# Side-chain swaps in a minibinder against a DinB family protein

A tryptophan in a loop marks this site on the target, a DinB family protein from Paenibacillus. Nearby lie helical histidines and a loop carrying lysine and arginine. The binder is an 82-residue minibinder.

Target sequence: MNKYLSSVFHQIKIAVDSVIEIINQLPETDLKSKPINDKRSYIELLSHISLICKADLLILNEASQKEMQGYYERNTLRTIEEIKKNLTMNYNELVEEFSNYSEEELFEYKESYWGVRYTRFEWLLEILSHLYHHRSQLHSYISIDFKEIKVQLFE

Starting binder: RRRFDIDEFYRVLGDDDEPSYRAVAALANALNNGDDEKFDSLSDESVEFLRNLLQSIIDEYPGEEIAEFAAELLEELEERQQ

Folding the sequences together gives this model.
Amino acid sequence: MNKYLSSVFHQIKIAVDSVIEIINQLPETDLKSKPINDKRSYIELLSHISLICKADLLILNEASQKEMQGYYERNTLRTIEEIKKNLTMNYNELVEEFSNYSEEELFEYKESYWGVRYTRFEWLLEILSHLYHHRSQLHSYISIDFKEIKVQLFE
Amino acid sequence: RRRFDIDEFYRVLGDDDEPSYRAVAALANALNNGDDEKFDSLSDESVEFLRNLLQSIIDEYPGEEIAEFAAELLEELEERQQ
Repeated sequence: MNKYLSSVFHQIKIAVDSVIEIINQLPETDLKSKPINDKRSYIELLSHISLICKADLLILNEASQKEMQGYYERNTLRTIEEIKKNLTMNYNELVEEFSNYSEEELFEYKESYWGVRYTRFEWLLEILSHLYHHRSQLHSYISIDFKEIKVQLFE
Repeated sequence: RRRFDIDEFYRVLGDDDEPSYRAVAALANALNNGDDEKFDSLSDESVEFLRNLLQSIIDEYPGEEIAEFAAELLEELEERQQ
């Protein structure tokens, strides 16, 4: 893996590990609650975060809207253990796929079904940003609802 | 030309429908900045998705500013699909 990819995956892994650190401290009985009315519950948010690496990999491989809908339907996660397992598994699959791309393949353009075109490398940066966006959302909610939880967000 | 208020779309679509917000934001930004290449590069699938999305916003928010923005974006999208 070249140094550019390993640097991006290092930052992605920091996000993955910090989310797992939060999850390990969460009481399972409160996860169906919604930190903001009409928005995702904790379990829904955690499920979404755990799927990002795989979902965005499917998107950058040009999955259709219908294919993505099917993916999310088949991957409704309901327990902390499923969420942790999928978060780690999806991260590892992302690393494996990107390790196999040539330099030319990394800079090929891929288009999402909603019309955004990035190179594969920029899609990897989008995945990093996507994880950190939701980590920030999660941490903000946790800081209000579960003040006792401590997490190391940065190295 | 009217500048599209992308924050109005974020308020309605937000994090819960990230692909829809990102699609509309990209389209609105392209129009605000005169980026014609963005429109020329859209696949038929993406055009169909955007058309359906913009129509659904028009239908769900009648009389609201968001529906007016969506109608303007849809008109521009369709004009460019010659």

All structures and outcomes here are computed predictions, untested by experiment.

The tryptophan is target Trp114, and binder Pro19, Arg22, Ala23 and Phe49 initially rest against it. Each candidate makes one or two swaps in the baseline, the best binder so far. Swapped residues always belong to the binder.

## 1. Pro19→Asp

Pro19, in helix 2, lies against target Tyr113 and Trp114. Does aspartate here reduce the binder's hold?

Result: No, the predicted hold becomes far firmer, and this candidate becomes the baseline. Asp19 hydrogen-bonds to target Tyr72 and contacts Trp114. The pose shifts: binder Asp15 engages target Arg40 and binder Glu18 meets target His48, while binder Ser43 releases target Glu111. The new bond and the repositioning probably both help.

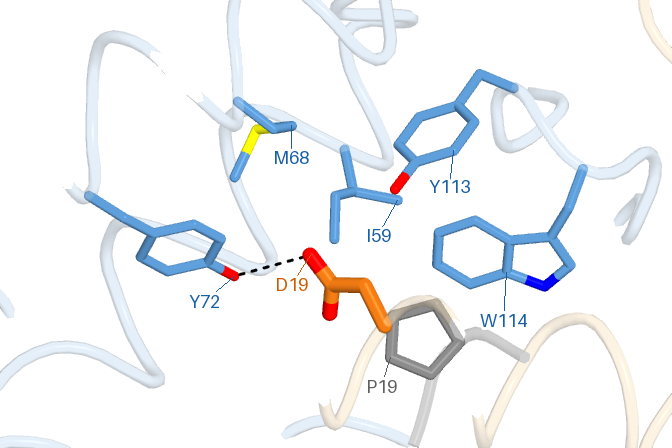
Pro19→Asp, with the old side chain gray, the new one orange, and target residues including Tyr72, Tyr113 and Trp114 blue. Here and below, any dashes link polar atoms that lie close in one sampled model; the text counts only contacts that most of the models share.

## 2. Arg11→Glu + Glu18→Thr

Arg11, in helix 1, grazes target Lys39; Glu18, in helix 2, hydrogen-bonds to target His48, His130 and His134. Would these swaps compromise the hold?

Result: Yes, severely, the prediction says. Thr18 bonds to target Arg40 but to none of the histidines, and binder Asp15 loses its salt bridges to target Lys39 and Arg40. Threonine seems too short to replace glutamate, though Glu11 may share the blame.

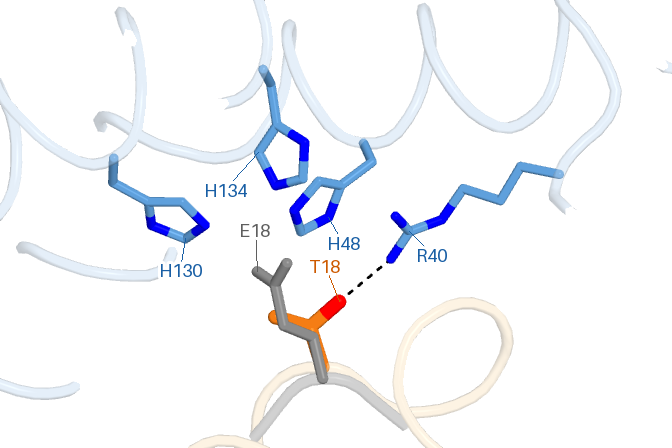
Glu18→Thr beside target Arg40, His48, His130 and His134.

## 3. Asp19→Leu

Asp19 bonds to target Tyr72 and touches Trp114. True or false: with leucine, the binder no longer binds as well as the baseline?

Result: True, it is predicted to bind less well. Leu19 nestles against target Met68, Tyr72 and Trp114, while binder Asp15 loses its salt bridge to target Lys39. Nonpolar contact apparently cannot repay the lost polar bonds.

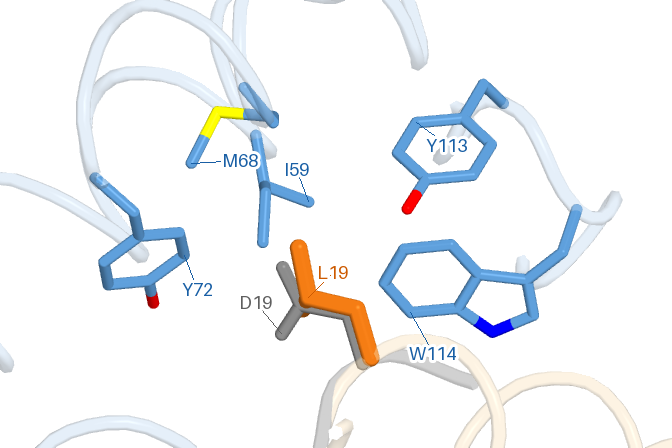
Asp19→Leu among target Met68, Tyr72 and Trp114.

## 4. Tyr10→Leu + Ser46→His

Tyr10, in helix 1, brushes target Lys39, His133 and Gln137; Ser46, in helix 4, hydrogen-bonds to the backbone of target Tyr113. If the baseline acquires both swaps, which way does binding move?

Result: Sharply downward in the prediction, with no reliable placement of the binder. Histidine may be too bulky where serine approaches the target backbone, but neither swap is tested alone.

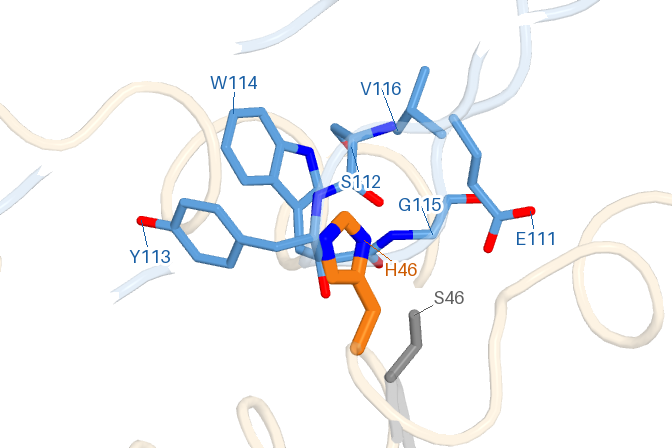
Ser46→His, overlaid on the earlier pose, near target Tyr113, Trp114 and Gly115.

## 5. Ala23→Leu + Phe49→Met

Ala23, in helix 2, touches target Trp114; Phe49, in helix 4, rests against target Gln65, Tyr113 and Trp114. Do these swaps loosen the hold?

Result: Yes, the predicted hold is greatly reduced, and the binder's position becomes uncertain. Leucine could crowd the tryptophan, or methionine could be a poor substitute for a flat ring among aromatic neighbours.

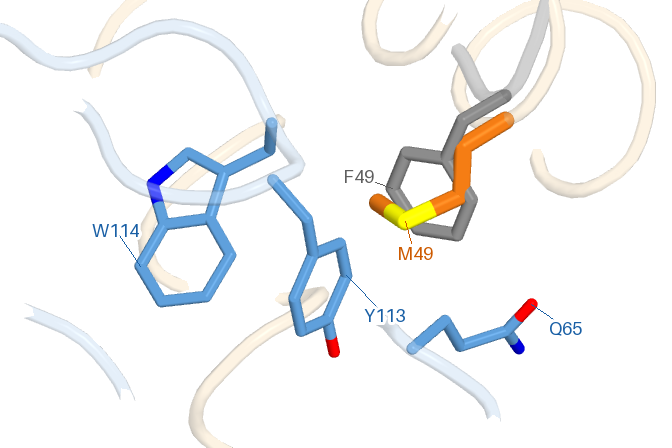
Phe49→Met, laid onto the earlier pose, with target Gln65, Tyr113 and Trp114.

## 6. Arg22→Pro + Lys38→Ala

Arg22, in helix 2, forms salt bridges with target Asp56 and Glu126 and leans on Trp114. Lys38, in helix 3, has no lasting target contact. Is this pair likely to compromise the hold?

Result: Yes, a large loss is expected, and no trustworthy pose emerges. Proline is the likelier cause, since it removes the positive charge and tends to disrupt helices, but the pairing leaves that unproven.

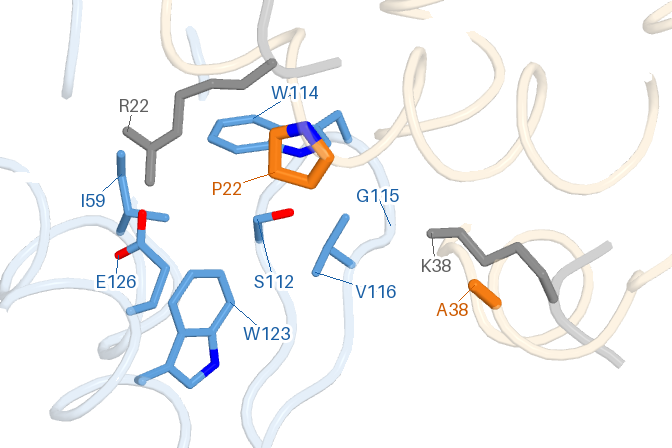
Arg22→Pro + Lys38→Ala, overlaid on the earlier pose, near target Trp114, Val116 and Glu126.

## 7. Lys38→Phe + Leu50→Tyr

Lys38 lacks a consistent target partner, and Leu50, in helix 4, only skims target Trp114. True or false: these swaps leave binding weaker than the baseline's?

Result: False, predicted binding improves, and both swaps are carried forward. Tyr50 lies against target Trp114 and hydrogen-bonds to its backbone. Phe38 lightly touches target Trp114, Gly115 and Val116, while binder Leu42 loses its packing against Gly115. Tyrosine's ring and hydroxyl plausibly suit this loop, although either swap could contribute.

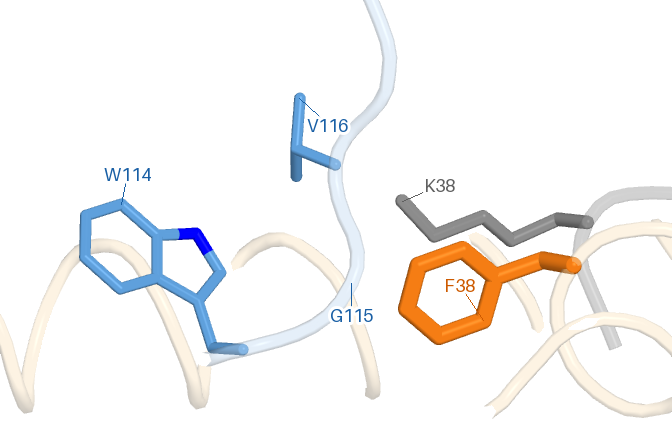
Lys38→Phe beside target Trp114, Gly115 and Val116.

## 8. Asp19→Ser

Asp19 still bonds to target Tyr72 and contacts Trp114. Supposing the baseline takes serine here, where does binding go?

Result: Far downward, as modelled. Ser19 merely grazes target Tyr72 and Tyr113. Binder Asp15 gains a bond to target Gln137, but packing against target Arg40 and His48 is lost. Serine is polar too, yet probably lacks aspartate's reach.

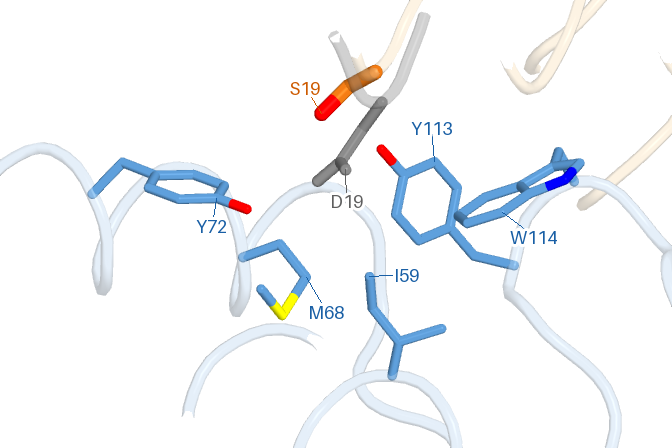
Asp19→Ser with target Tyr72, Tyr113 and Trp114.

## 9. Arg22→Met

Arg22 pairs with target Asp56 and Glu126 while lying against Trp114. Does methionine reduce the hold?

Result: Yes, the computed hold is reduced. Met22 contacts target Trp114 and His130 but cannot form salt bridges. This suggests that arginine's charge matters beyond the packing a long side chain supplies.

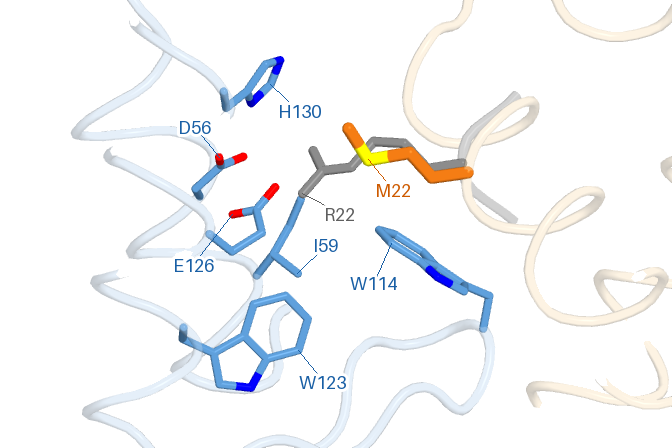
Arg22→Met among target Asp56, Trp114, Glu126 and His130.

## 10. Ala26→Leu + Tyr50→Ser

Ala26, in helix 2, brushes target Trp114 and Val116; Tyr50 rests on Trp114 and bonds to its backbone. Would the hold suffer with these swaps?

Result: Yes, it is predicted to suffer greatly. Leu26 presses against target Trp114, Gly115 and Val116, but Ser50 keeps no stable contact. Losing tyrosine's ring and bond probably hurts, and leucine's bulk may too.

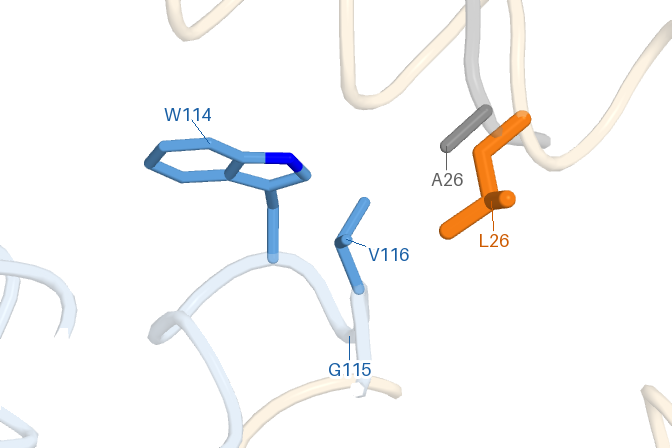
Ala26→Leu next to target Trp114, Gly115 and Val116.

## 11. Asp19→Arg + Leu42→Lys

Asp19 engages target Tyr72 and Trp114; Leu42, in a binder loop, skims target Trp114 and Gly115. True or false: this candidate binds less well than the baseline?

Result: True, predicted binding is much weaker, with no dependable pose. Arginine may be too long for aspartate's place, though lysine's effect cannot be separated out.

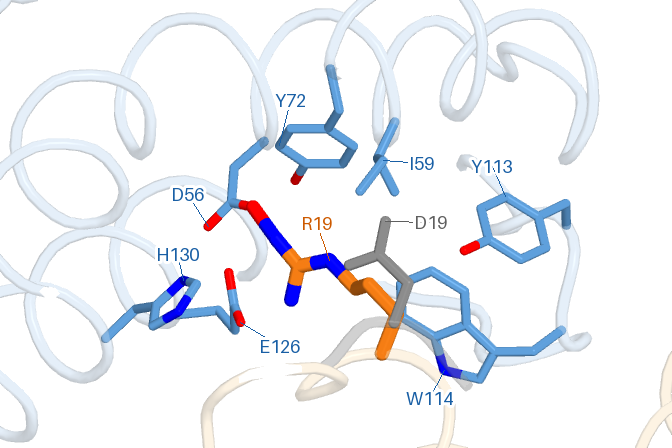
Asp19→Arg, laid onto the earlier pose, near target Asp56, Tyr72 and Trp114.

## 12. Glu18→Asp + Ala23→Leu

Glu18 bonds to target His48, His130 and His134, and Ala23 sits against target Trp114. With both swapped, in which direction would binding move?

Result: Steeply downward in the prediction, which cannot place the binder with confidence. Aspartate keeps the charge but may fall short of the histidines. Leu23 also appears in candidate 5, so crowding at the tryptophan is another plausible cause.

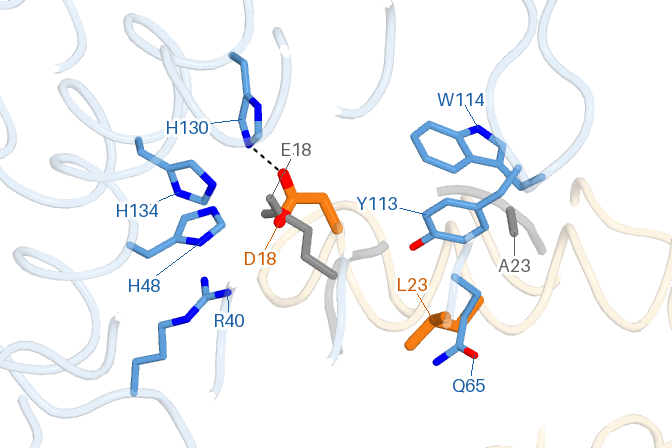
Glu18→Asp + Ala23→Leu, overlaid on the earlier pose, with target His48, Trp114, His130 and His134.

## 13. Leu42→Thr

Leu42 makes only glancing contact with target Trp114 and Gly115. Does threonine lessen the hold?

Result: Yes, the predicted hold weakens. Thr42 has no persistent target contact. So small a change in contacts does not readily explain the loss.

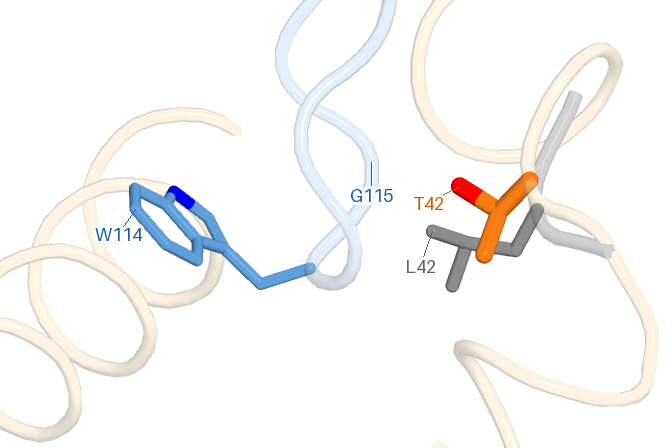
Leu42→Thr near target Trp114 and Gly115.

## 14. Arg22→Pro + Phe38→Met

Arg22 bridges target Asp56 and Glu126 and contacts Trp114; Phe38 grazes target Trp114, Gly115 and Val116. Would these swaps likely compromise the hold?

Result: Yes, the modelled hold is far weaker. Both new residues only brush the target, and the salt bridges vanish. Binder Glu18 leaves target His130 and His134 for Arg40 and Tyr72. Proline may distort helix 2, though Met38 could also contribute.

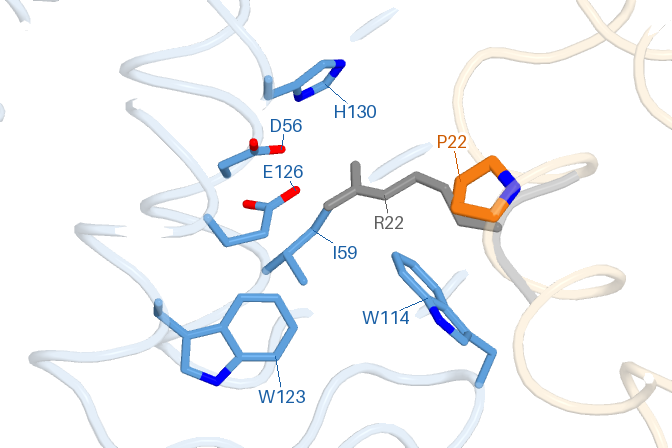
Arg22→Pro with target Asp56, Trp114, Glu126 and His130.

## 15. Phe4→Ile + Ala23→Gly

Phe4, in a loop, has no regular target contact; Ala23 rests on target Trp114. True or false: with these swaps, binding falls below the baseline's?

Result: False, it is predicted to bind better, and this candidate becomes the baseline. Ile4 also lacks a target partner, Gly23 scarcely meets Trp114, and binder Ser46 gains a hydrogen bond to the backbone of target Gly115. Removing a methyl group may let the target loop settle closer, but an indirect effect of Ile4 remains possible.

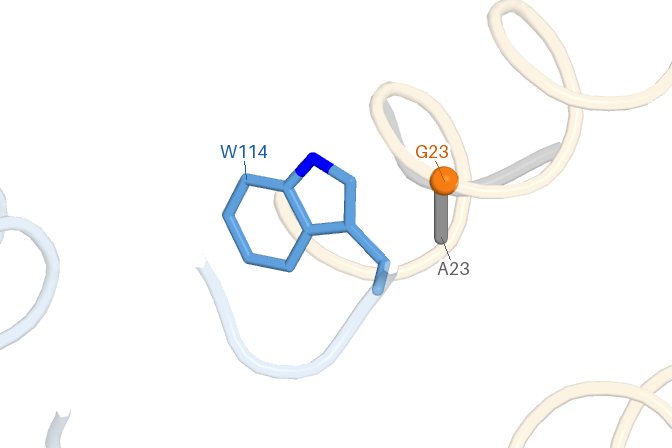
Ala23→Gly beside target Trp114.

## 16. Arg22→His + Phe49→Ile

Arg22 pairs with target Asp56 and Glu126, Phe49 touches target Gln65 and Tyr113, and both contact Trp114. If the baseline takes these swaps, which way does binding go?

Result: A long way down, as computed. His22 keeps the tryptophan contact without the salt bridges, and Ile49 loses the tryptophan. Binder Ser46 gives up its packing with target Trp114 and its bond to Gly115. Lost charge pairing and lost aromatic packing probably compound each other.

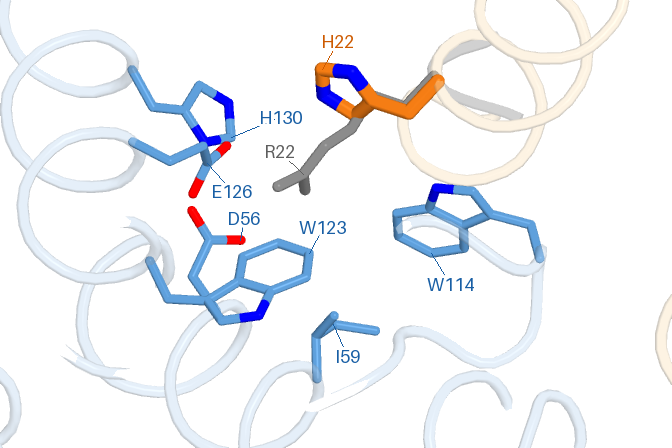
Arg22→His among target Asp56, Trp114 and Glu126.

## 17. Ala26→Leu

Ala26 now just grazes target Val116. Does leucine on its own reduce the hold?

Result: Yes, the predicted hold is reduced. Leu26 gains no contact, while binder Phe38 and Ser46 lose their packing against target Gly115 and Trp114, respectively. Extra bulk seems to disturb how its neighbours fit.

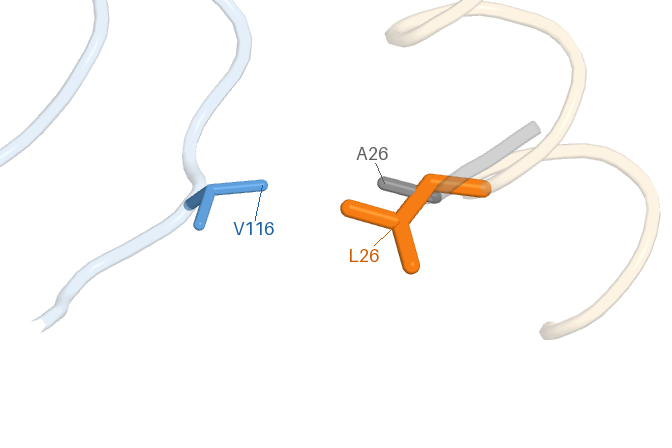
Ala26→Leu near target Val116.

## What the target wants from a binder

The best design is candidate 15, carrying Phe4→Ile + Pro19→Asp + Ala23→Gly + Lys38→Phe + Leu50→Tyr. It is predicted to bind far better than the start, with a confidently modelled interface.

Final binder: RRRIDIDEFYRVLGDDDEDSYRGVAALANALNNGDDEFFDSLSDESVEFYRNLLQSIIDEYPGEEIAEFAAELLEELEERQQ

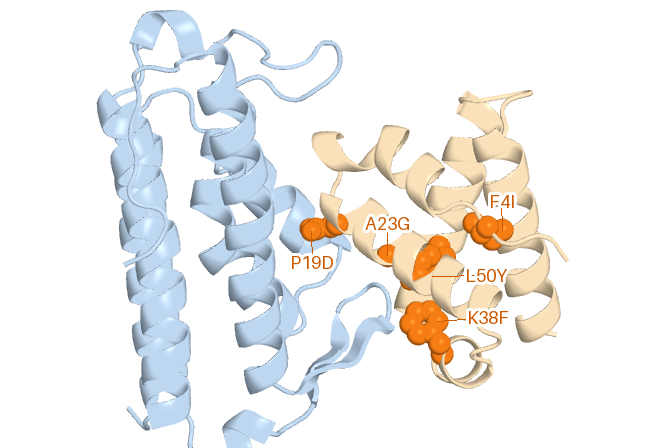
The final complex, with the target pale blue, the binder pale orange, and side chains that differ from the start as orange spheres.

The predictions favor charged side chains of suitable reach on binder helix 2: glutamate at 18 for the target histidines, aspartate at 19 for target Tyr72, and arginine at 22 for target Asp56 and Glu126. Single swaps support the last two, and Asp19 is preferred despite lying near the like-charged target Asp56. From helix 1, binder Asp15 pairs with target Lys39 and Arg40, and binder Tyr10 bonds to target Gln137.

Around target Trp114, they favor aromatic binder residues at 38, 49 and 50, small ones at 23 and 26, leucine at 42, and serine at 46 to bond with the target backbone. Apart from positions 26 and 42, that evidence comes from paired swaps.

They argue against proline in helix 2, shortening Glu18 or Asp19, removing Arg22's charge, and adding bulk at binder positions 23, 26 or 46.